# Antibody design against a Balneolaceae anti-sigma factor antagonist

The target was an anti-sigma factor antagonist from Balneolaceae.

Target sequence: MKYTIKEQFNCVIIKLKGNVMGGPGAEQFREDLHDLIEQDKTNVIVNLGKVKFINSSGLGIIIGALTTMRKAGGNLIICEADKKIENLLMITQLVSVFQHYRTEKEAIEHYQEG

Starting antibody Fv, numbered sequentially along each chain: VH: QVQLQESGPGLVKPSETLSLTCTVSGGKGKISKEGWGWIRQPPGKGLEWIGSIYYRGRTYYNPSLKSRVTISVDTSKNQFSLKMNSMTAADTAVYYCARVLREGTERGEPDTGATFVYWGQGTLVTVSS VL: QSALTQPPSVSGAPGQRVAISCTGSSANIGAGYDVHWYQQLPRTAPKLLIYGNDNRRSGVPDRFSGSQSGTSASLVITGLQPEDEADYFCQSYDDSLNADVFGTGTKVTVL

Predicted complex (target, then binder):
């Protein structure tokens, strides 16, 4: 699992890339979330626009991240999920769990400071 | 809203060390958890990035200045500082402190790139013999 | 040679459109680093206008817009106002210099 982390004014954007499944990349991702919590940066956007493949284990990683950030007083939203990922969310009954935005810009606006 | 104010001497002799402090107010949380930077502007000239400091005290310096520059944070005073050794007339400039947002790369790469989102008003430092 | 080159000046009448180019290279804008834009009014500190290529900072009028293509970026001001007379700087990161770099600056004059 590959990803980048970029700071914004009131949020952090994590852009996932390629295949999102279990394994060693998942552990690094969890560690990075705890580092963000230590920085009081708990408003997270996960951008799925570069994800080629995601399975149920990969969704579990993102659900775990949502739970982690909410426990820290923040939130996690997703953006740019394609139709395949949206269908996976429906099949797994997770469409109501995630706040989803069509574009990264719309997701940023969810957290935007005036 | 975050506010930044530079303080320090306006006049420095050649070969001496410049010491500037930036006082941060109006923000939430500890300043050690945020990114901060220094930028300078010679009179009538463009802007030059000096360096930035991030979470856990990680520092990035302009390689052209790296041997002379130290940036540090004092969380107890809500301040961060710039020290620049061996000042010359070419270092005469307005010095700005700023709050920095980090532009990340893929994990495992250095966190480089910055957005300078809040600026202090600047303080002129003249190096005169 | 500056890593980010801008025209020294541009001018326009009130209500007109001006565009400011920021010419970079494969080591900066072309490597995928974002472009940010700053306005510096006379005798004041720079102020962030546009970040992440095309996002307006809160409180910036919508007559300011940014774009990026290839190794270059552009700031466009439509409906030019007298208060827009200032210096404008682009900024990005450069891999070859291992530094954040600012453009050479553009003075906008309102006629």
């Amino acid at each position: 699992m590959k990803y980048t982390i970029k700071e914004q004014f009131n949020c952090v954007i994590i852009k996932l890339k390629g295949n999102v499944m279990g394994g060693p990349g998942a552990e690094q991702f969890r560690e990075d979330l705890h580092d963000l919590i230590e920085q009081d940066k708990t408003n997270v956007i996960v951008n799925l626009g570069k994800v080629k493949f995601i399975n149920s284990s990969g969704l579990g990683i993102i659900i775990g991240a949502l739970t982690t950030m909410r426990k820290a007083g923040g939130n996690l939203i997703i953006c740019e999920a394609d139709k395949k990922i949206e269908n996976l969310l429906m099949i797994t009954q997770l469409v109501s769990v995630f706040q989803h935005y069509r574009t990264e810009k719309e997701a940023i606006e969810h957290y935007q400071e005036g | 809203q975050v506010q930044l104010q530079e303080s320090g001497p306006g006049l420095v002799k050649p070969s001496e060390t410049l010491s500037l402090t930036c006082t941060v107010s109006g923000g939430k949380g500890k300043i050690s958890k945020e990114g901060w930077g220094w930028i300078r502007q010679p009179p009538g000239k463009g802007l030059e990035w000096i360096g930035s400091i991030y979470y856990r005290g990680r520092t990035y310096y302009n390689p052209s200045l790296k041997s002379r520059v130290t940036i540090s944070v004092d969380t107890s005073k809500n301040q961060f500082s710039l020290k620049m050794n061996s000042m010359t007339a070419a270092d005469t400039a307005v010095y700005y402190c700023a709050r920095v947002l980090r532009e990340g790369t893929e994990r495992g790469e250095p966190d480089t790139g910055a957005t300078f989102v809040y600026w202090g008003q600047g303080t002129l430092v003249t190096v005169s013999s | 040679q500056s890593a980010l080159t801008q025209p020294p000046s541009v001018s326009g009448a009130p209500g007109q459109r001006v565009a400011i180019s920021c010419t970079g290279s494969s080591a900066n804008i072309g490597a995928g680093y974002d472009v940010h834009w700053y306005q510096q009014l006379p005798r004041t500190a720079p102020k962030l206008l546009i970040y992440g290529n095309d996002n307006r900072r809160s409180g910036v009028p919508d007559r300011f817009s940014g774009s990026q293509s290839g190794t270059s970026a552009s700031l466009v001001i439509t409906g030019l106002q007298p208060e827009d007379e200032a210096d404008y700087f682009c900024q990005s990161y450069d891999d070859s210099l291992n530094a954040d770099v600012f453009g050479t600056g553009t003075k906008v004059t309102v006629l």

All structures and binding effects described here were inferred by computation, not observed experimentally.

## 1. VH Lys33Asn

Replacing VH Lys33 in CDR-H1 with Asn left predicted affinity essentially unchanged. Lysine had formed a salt bridge with target Asp40 and hydrogen-bonded to the backbone of target Glu38. Asparagine instead made hydrogen bonds to target Gln39 and Lys41, which may have compensated. The starting design remained the current lead.

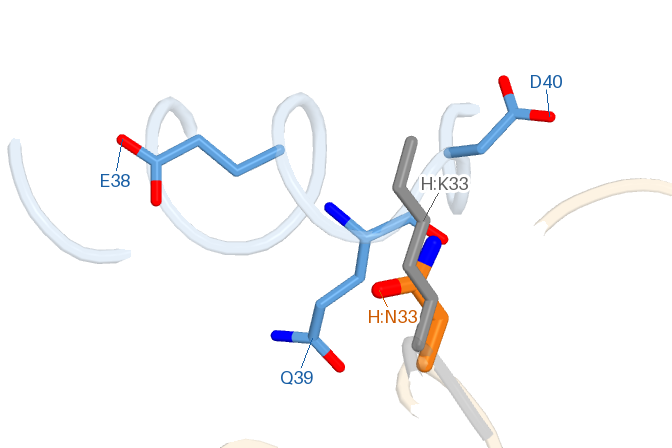
VH Lys33Asn near target Glu38, Gln39 and Asp40, with the old side chain gray, the new one orange and target residues blue. Throughout, dashed lines are the polar contacts of just the one model drawn; the text follows the consensus of the predictions, so the two can differ.

## 2. VH Arg102Trp/Thr105Gly

With these CDR-H3 replacements, predicted affinity increased, and the design became the current lead. VH Trp102 kept arginine's backbone pairing with target Glu7 and added packing against Ile5, a plausible fit for a large aromatic ring. VH 105 only grazed the target as either residue. Elsewhere, VH Arg99 gained a salt bridge to target Glu7, while VH Glu106 lost one to Lys17. Neither replacement was tested alone.

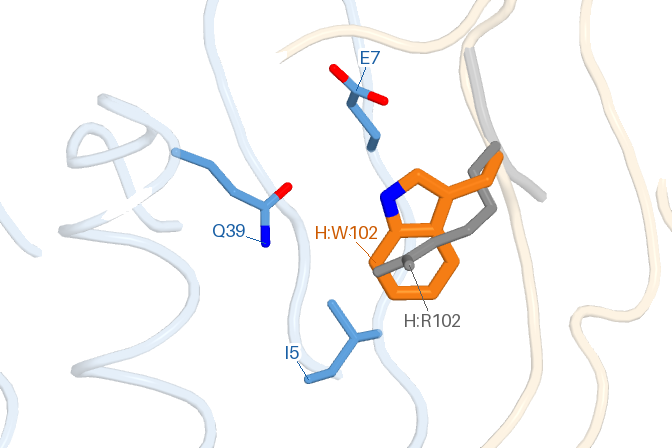
VH Arg102Trp with target Ile5, Glu7 and Gln39.

## 3. VH Arg107Gly

This CDR-H3 replacement was expected to reduce affinity and was dropped. Arginine had rested against Gln28 on a target helix, whereas glycine scarcely reached the surface. Lost packing and a floppier loop could both have contributed.

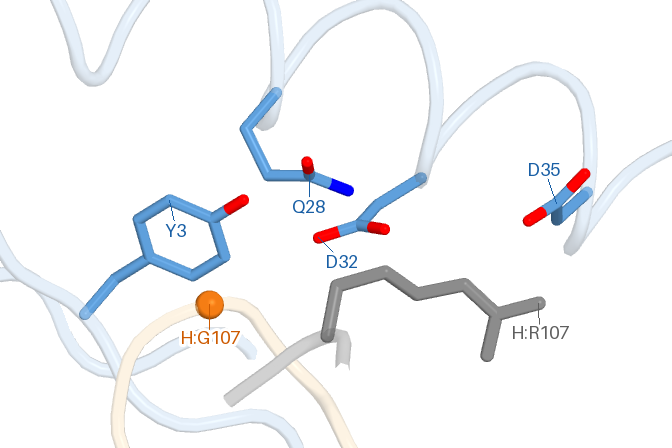
VH Arg107Gly with target Tyr3, Gln28, Asp32 and Asp35.

## 4. VH Glu34Gln/Arg107His

Predicted affinity fell sharply for this pair, so the lead stood. VH Glu34 in CDR-H1 had formed a salt bridge with target Lys41, despite lying near the like-charged Glu7, and VH Arg107 had packed against target Gln28. Both replacements removed a charge, but the variant could not be placed reliably on the target, leaving the cause uncertain.

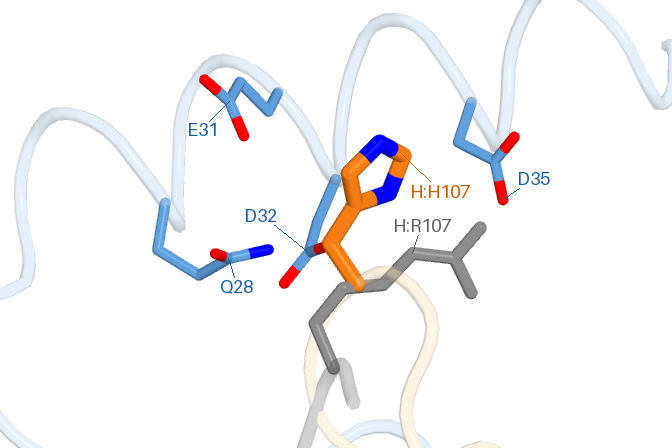
VH Arg107His laid onto the earlier design's pose, with target Gln28, Glu31, Asp32 and Asp35.

## 5. VH Leu101Asp/VL Arg57His

This design was also rejected, with a large decrease in predicted affinity. VH Leu101 in CDR-H3 had packed against target Glu7, Gln8 and Phe9, and VL Arg57 in CDR-L2 against Phe9. A carboxylate would probably be unwelcome between an acid and an aromatic ring. However, no trustworthy binding arrangement emerged, and the replacements' effects could not be separated.

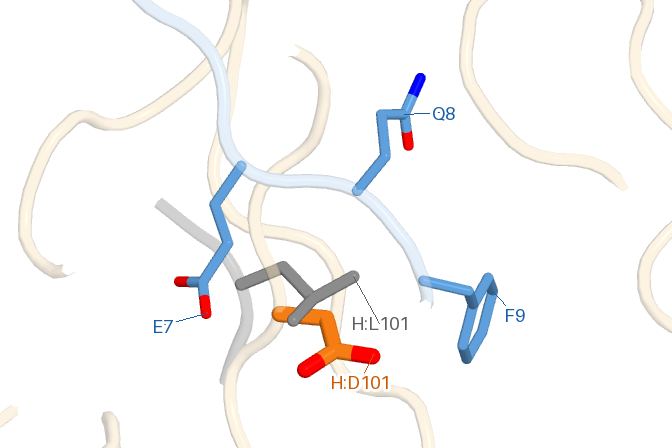
VH Leu101Asp laid onto the earlier design's pose, with target Glu7, Gln8 and Phe9.

## 6. VH Val117Leu

This conservative CDR-H3 replacement was expected to reduce affinity greatly, and valine stayed. Both side chains packed against target Phe9, so the contacts did not explain the loss. The space around the ring may have been too tight for leucine.

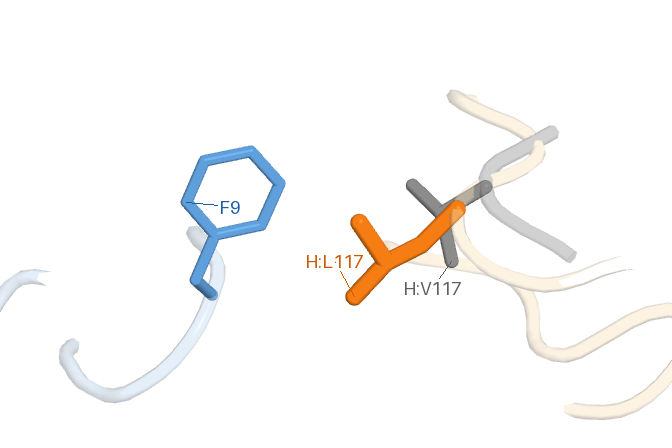
VH Val117Leu beside target Phe9.

## 7. VH Glu106Gly

Predicted affinity increased with glycine at this CDR-H3 position, giving a new lead. Neither residue did more than brush the target. The backbone of VH Arg107 gained a hydrogen bond to target Asp32, although VH Lys33 lost packing against Asp40. Removing a little-used acid may have let the loop settle nearer the acidic helix.

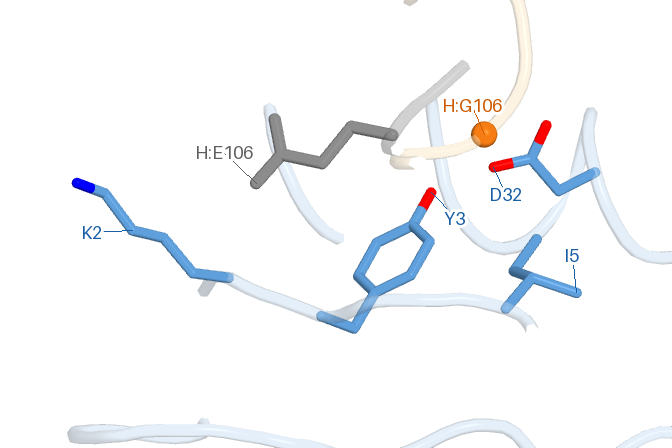
VH Glu106Gly with target Lys2, Tyr3, Ile5 and Asp32.

## 8. VH Gly104Asn/VL Asp54Glu

Together these replacements decreased predicted affinity, and neither was kept. VH Asn104 preserved glycine's backbone pairing with target Ile5. In CDR-L2, however, the longer VL Glu54 lost aspartate's salt bridge to target Lys105, and VH Arg107 lost its bridge to target Asp35. Those losses could explain the result without showing which replacement mattered more.

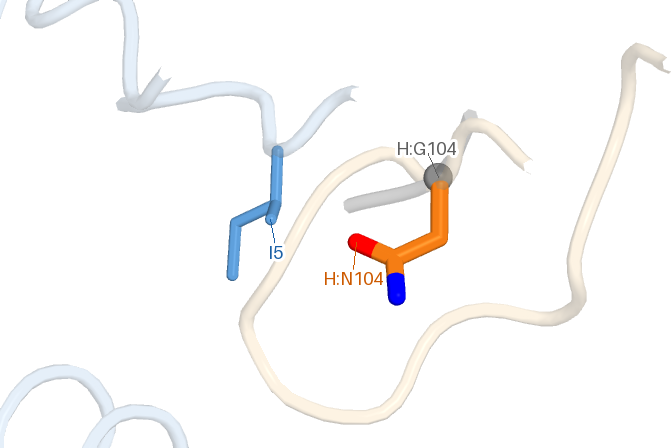
VH Gly104Asn beside target Ile5.

## 9. VH Glu103Asp/Arg107Trp

This CDR-H3 pair was expected to reduce affinity, leaving the lead in place. VH 103 packed against target Lys6 as either acid. VH Arg107 had hydrogen-bonded to target Gln28 and Asp32 and formed a salt bridge with Asp35. Tryptophan instead paired with the backbone of target Tyr3 and lay against Tyr3, Pro24, Gly25 and Gln28, while VH Glu109 gained a bridge to target Lys17. The new contacts apparently did not offset the pair's costs.

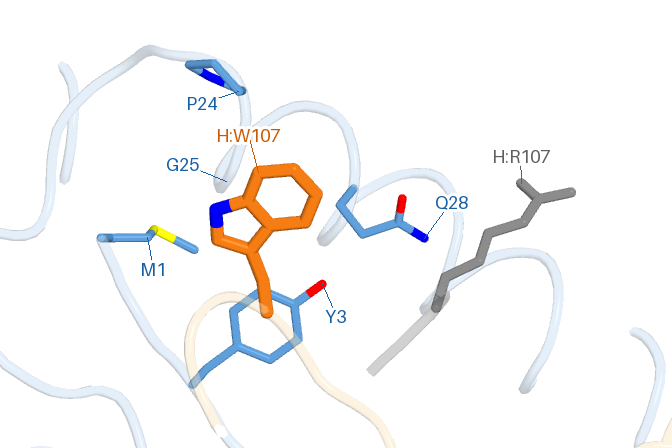
VH Arg107Trp with target Met1, Tyr3, Pro24, Gly25 and Gln28, the old binder laid onto the new pose.

## 10. VL Arg57Trp

Tryptophan here caused a steep drop in predicted affinity and was discarded. Like arginine, it packed against target Phe9, but VH Val117 and VL Tyr51 lost contact with that ring as VH Tyr118 gained it. The bulky indole seemed to disrupt the pocket that the two chains formed together.

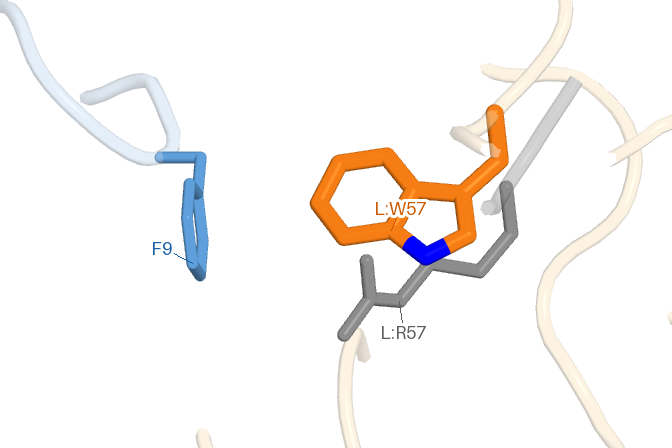
VL Arg57Trp beside target Phe9.

## 11. VH Gly104Val

Predicted affinity decreased greatly with valine, so the lead was unchanged. Backbone pairing with target Ile5 survived, and VH Gly106 gained pairing with target Tyr3. However, VH Trp102 lost a hydrogen bond to target Glu7, and VH Arg107 its bridge to Asp35. The branched side chain may have distorted the loop while adding no contact of its own.

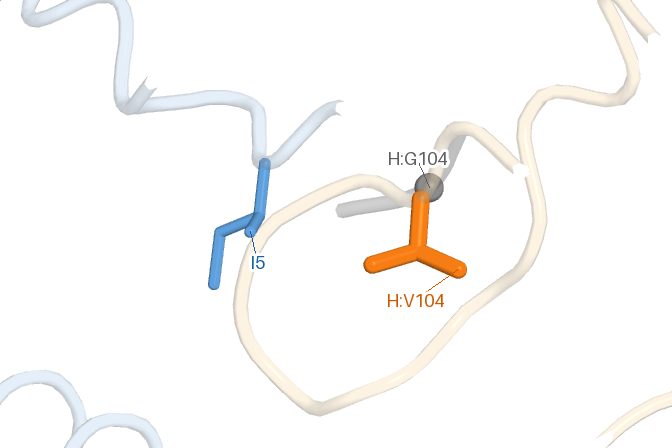
VH Gly104Val beside target Ile5.

## 12. VH Arg56Asn/VL Tyr51Phe

These replacements were expected to reduce affinity markedly and were not carried forward. In CDR-H2, the shorter, neutral VH Asn56 lost arginine's salt bridge to target Asp35, and neighboring VH Tyr55 lost its hydrogen bond to target Glu38. Framework residue VL Phe51 still packed against target Phe9. This pointed toward a weaker grip on the helix, though the missing tyrosine hydroxyl might also have mattered.

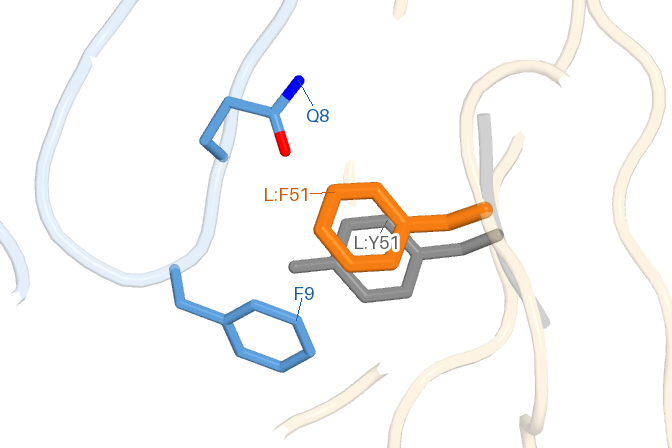
VL Tyr51Phe with target Gln8 and Phe9.

## 13. VH Gly104Lys

Lysine was expected to enhance affinity, and this design became the current lead. It retained backbone pairing with target Ile5 and added a salt bridge to Asp32. VH Gly106 paired with target Tyr3, while VH Arg107 gave up its bonds to target Asp32 and Asp35 and packed against Gly25. The asparagine and valine designs had also lost the Asp35 bridge, but only lysine supplied another, which probably made the difference.

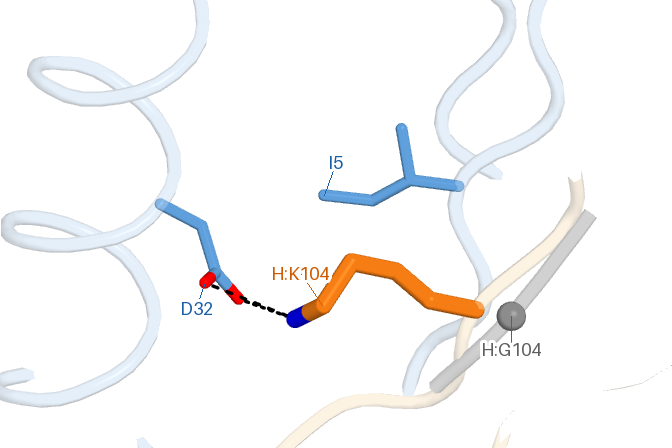
VH Gly104Lys with target Ile5 and Asp32.

## 14. VH Gly106Asn/VL Tyr51Ile

Predicted affinity was much lower with this pair, which was set aside. VH Asn106 kept its backbone pairing with target Tyr3 and added hydrogen bonds to the backbones of Met1 and Tyr3. Meanwhile, VL Ile51 hardly reached target Phe9, where tyrosine had packed, and VH Arg107 left target Gly25. Losing the aromatic contact was a plausible cause, but it was not tested separately.

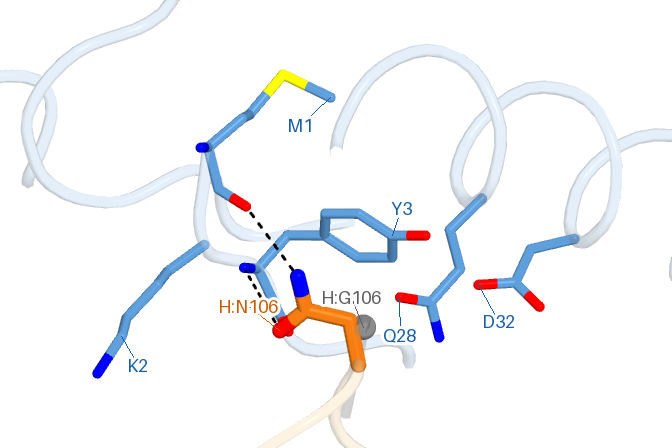
VH Gly106Asn with target Met1, Lys2, Tyr3, Gln28 and Asp32.

## 15. VH Arg99His

Histidine at this CDR-H3 position decreased predicted affinity, and arginine was retained. Arginine had formed a salt bridge with target Glu7, while the shorter, largely neutral histidine made no consistent contact. The bridge apparently outweighed any repulsion from nearby target Lys41.

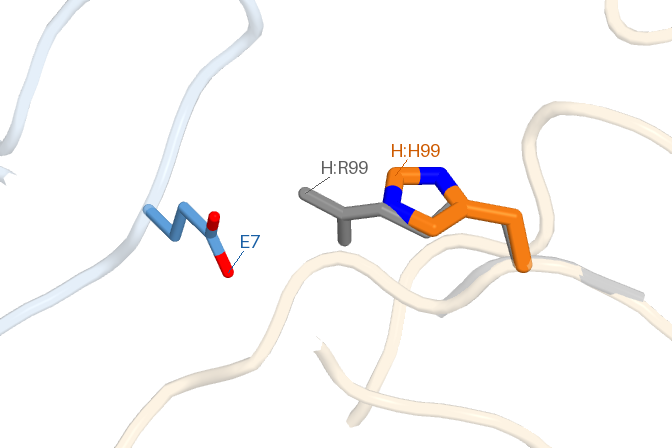
VH Arg99His beside target Glu7.

## What the predictions favored

The best design was design 13, carrying VH Arg102Trp/Gly104Lys/Thr105Gly/Glu106Gly. Its modelled interface was confident, and its predicted affinity was far above that of the starting antibody.

Final sequence: VH: QVQLQESGPGLVKPSETLSLTCTVSGGKGKISKEGWGWIRQPPGKGLEWIGSIYYRGRTYYNPSLKSRVTISVDTSKNQFSLKMNSMTAADTAVYYCARVLWEKGGRGEPDTGATFVYWGQGTLVTVSS VL: QSALTQPPSVSGAPGQRVAISCTGSSANIGAGYDVHWYQQLPRTAPKLLIYGNDNRRSGVPDRFSGSQSGTSASLVITGLQPEDEADYFCQSYDDSLNADVFGTGTKVTVL

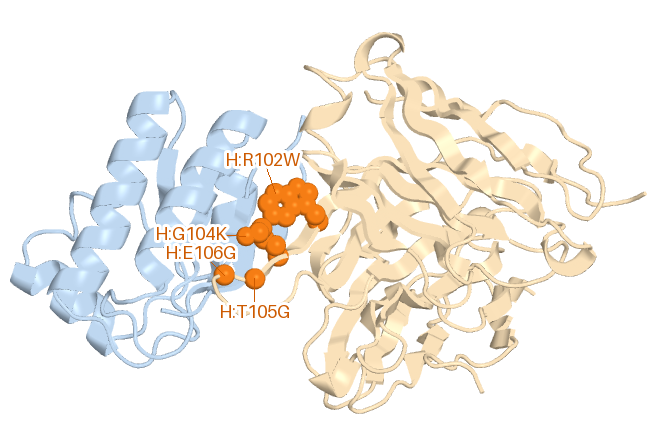
The final complex, with the target pale blue, the binder pale orange and side chains that differ from the start as orange spheres.

The predictions favored a CDR-H3 whose backbone paired with the target strand at Tyr3, Ile5 and Glu7. Along it, they preferred lysine at VH 104 to reach target Asp32 and glycine at VH 106. Tryptophan at VH 102 packed against target Ile5 and Leu36, though it was only introduced alongside VH Gly105.

Charged positions were best served by long basic side chains: VH Arg99 for target Glu7, VH Arg56 for Asp35 and Glu38, and VH Arg107, where every design with a replacement fared worse. VH Lys33 met target Asp40 but tolerated asparagine. The acids VH Glu34, VL Asp34 and VL Asp54 complemented target Lys41, Lys6 and Lys105, respectively.

Around target Phe9, the predictions favored keeping VH Leu101 and Val117 with VL Leu48, Tyr51 and Arg57. The changes to avoid were extra bulk in that pocket, valine at VH 104, and removing a salt bridge without a compensating contact.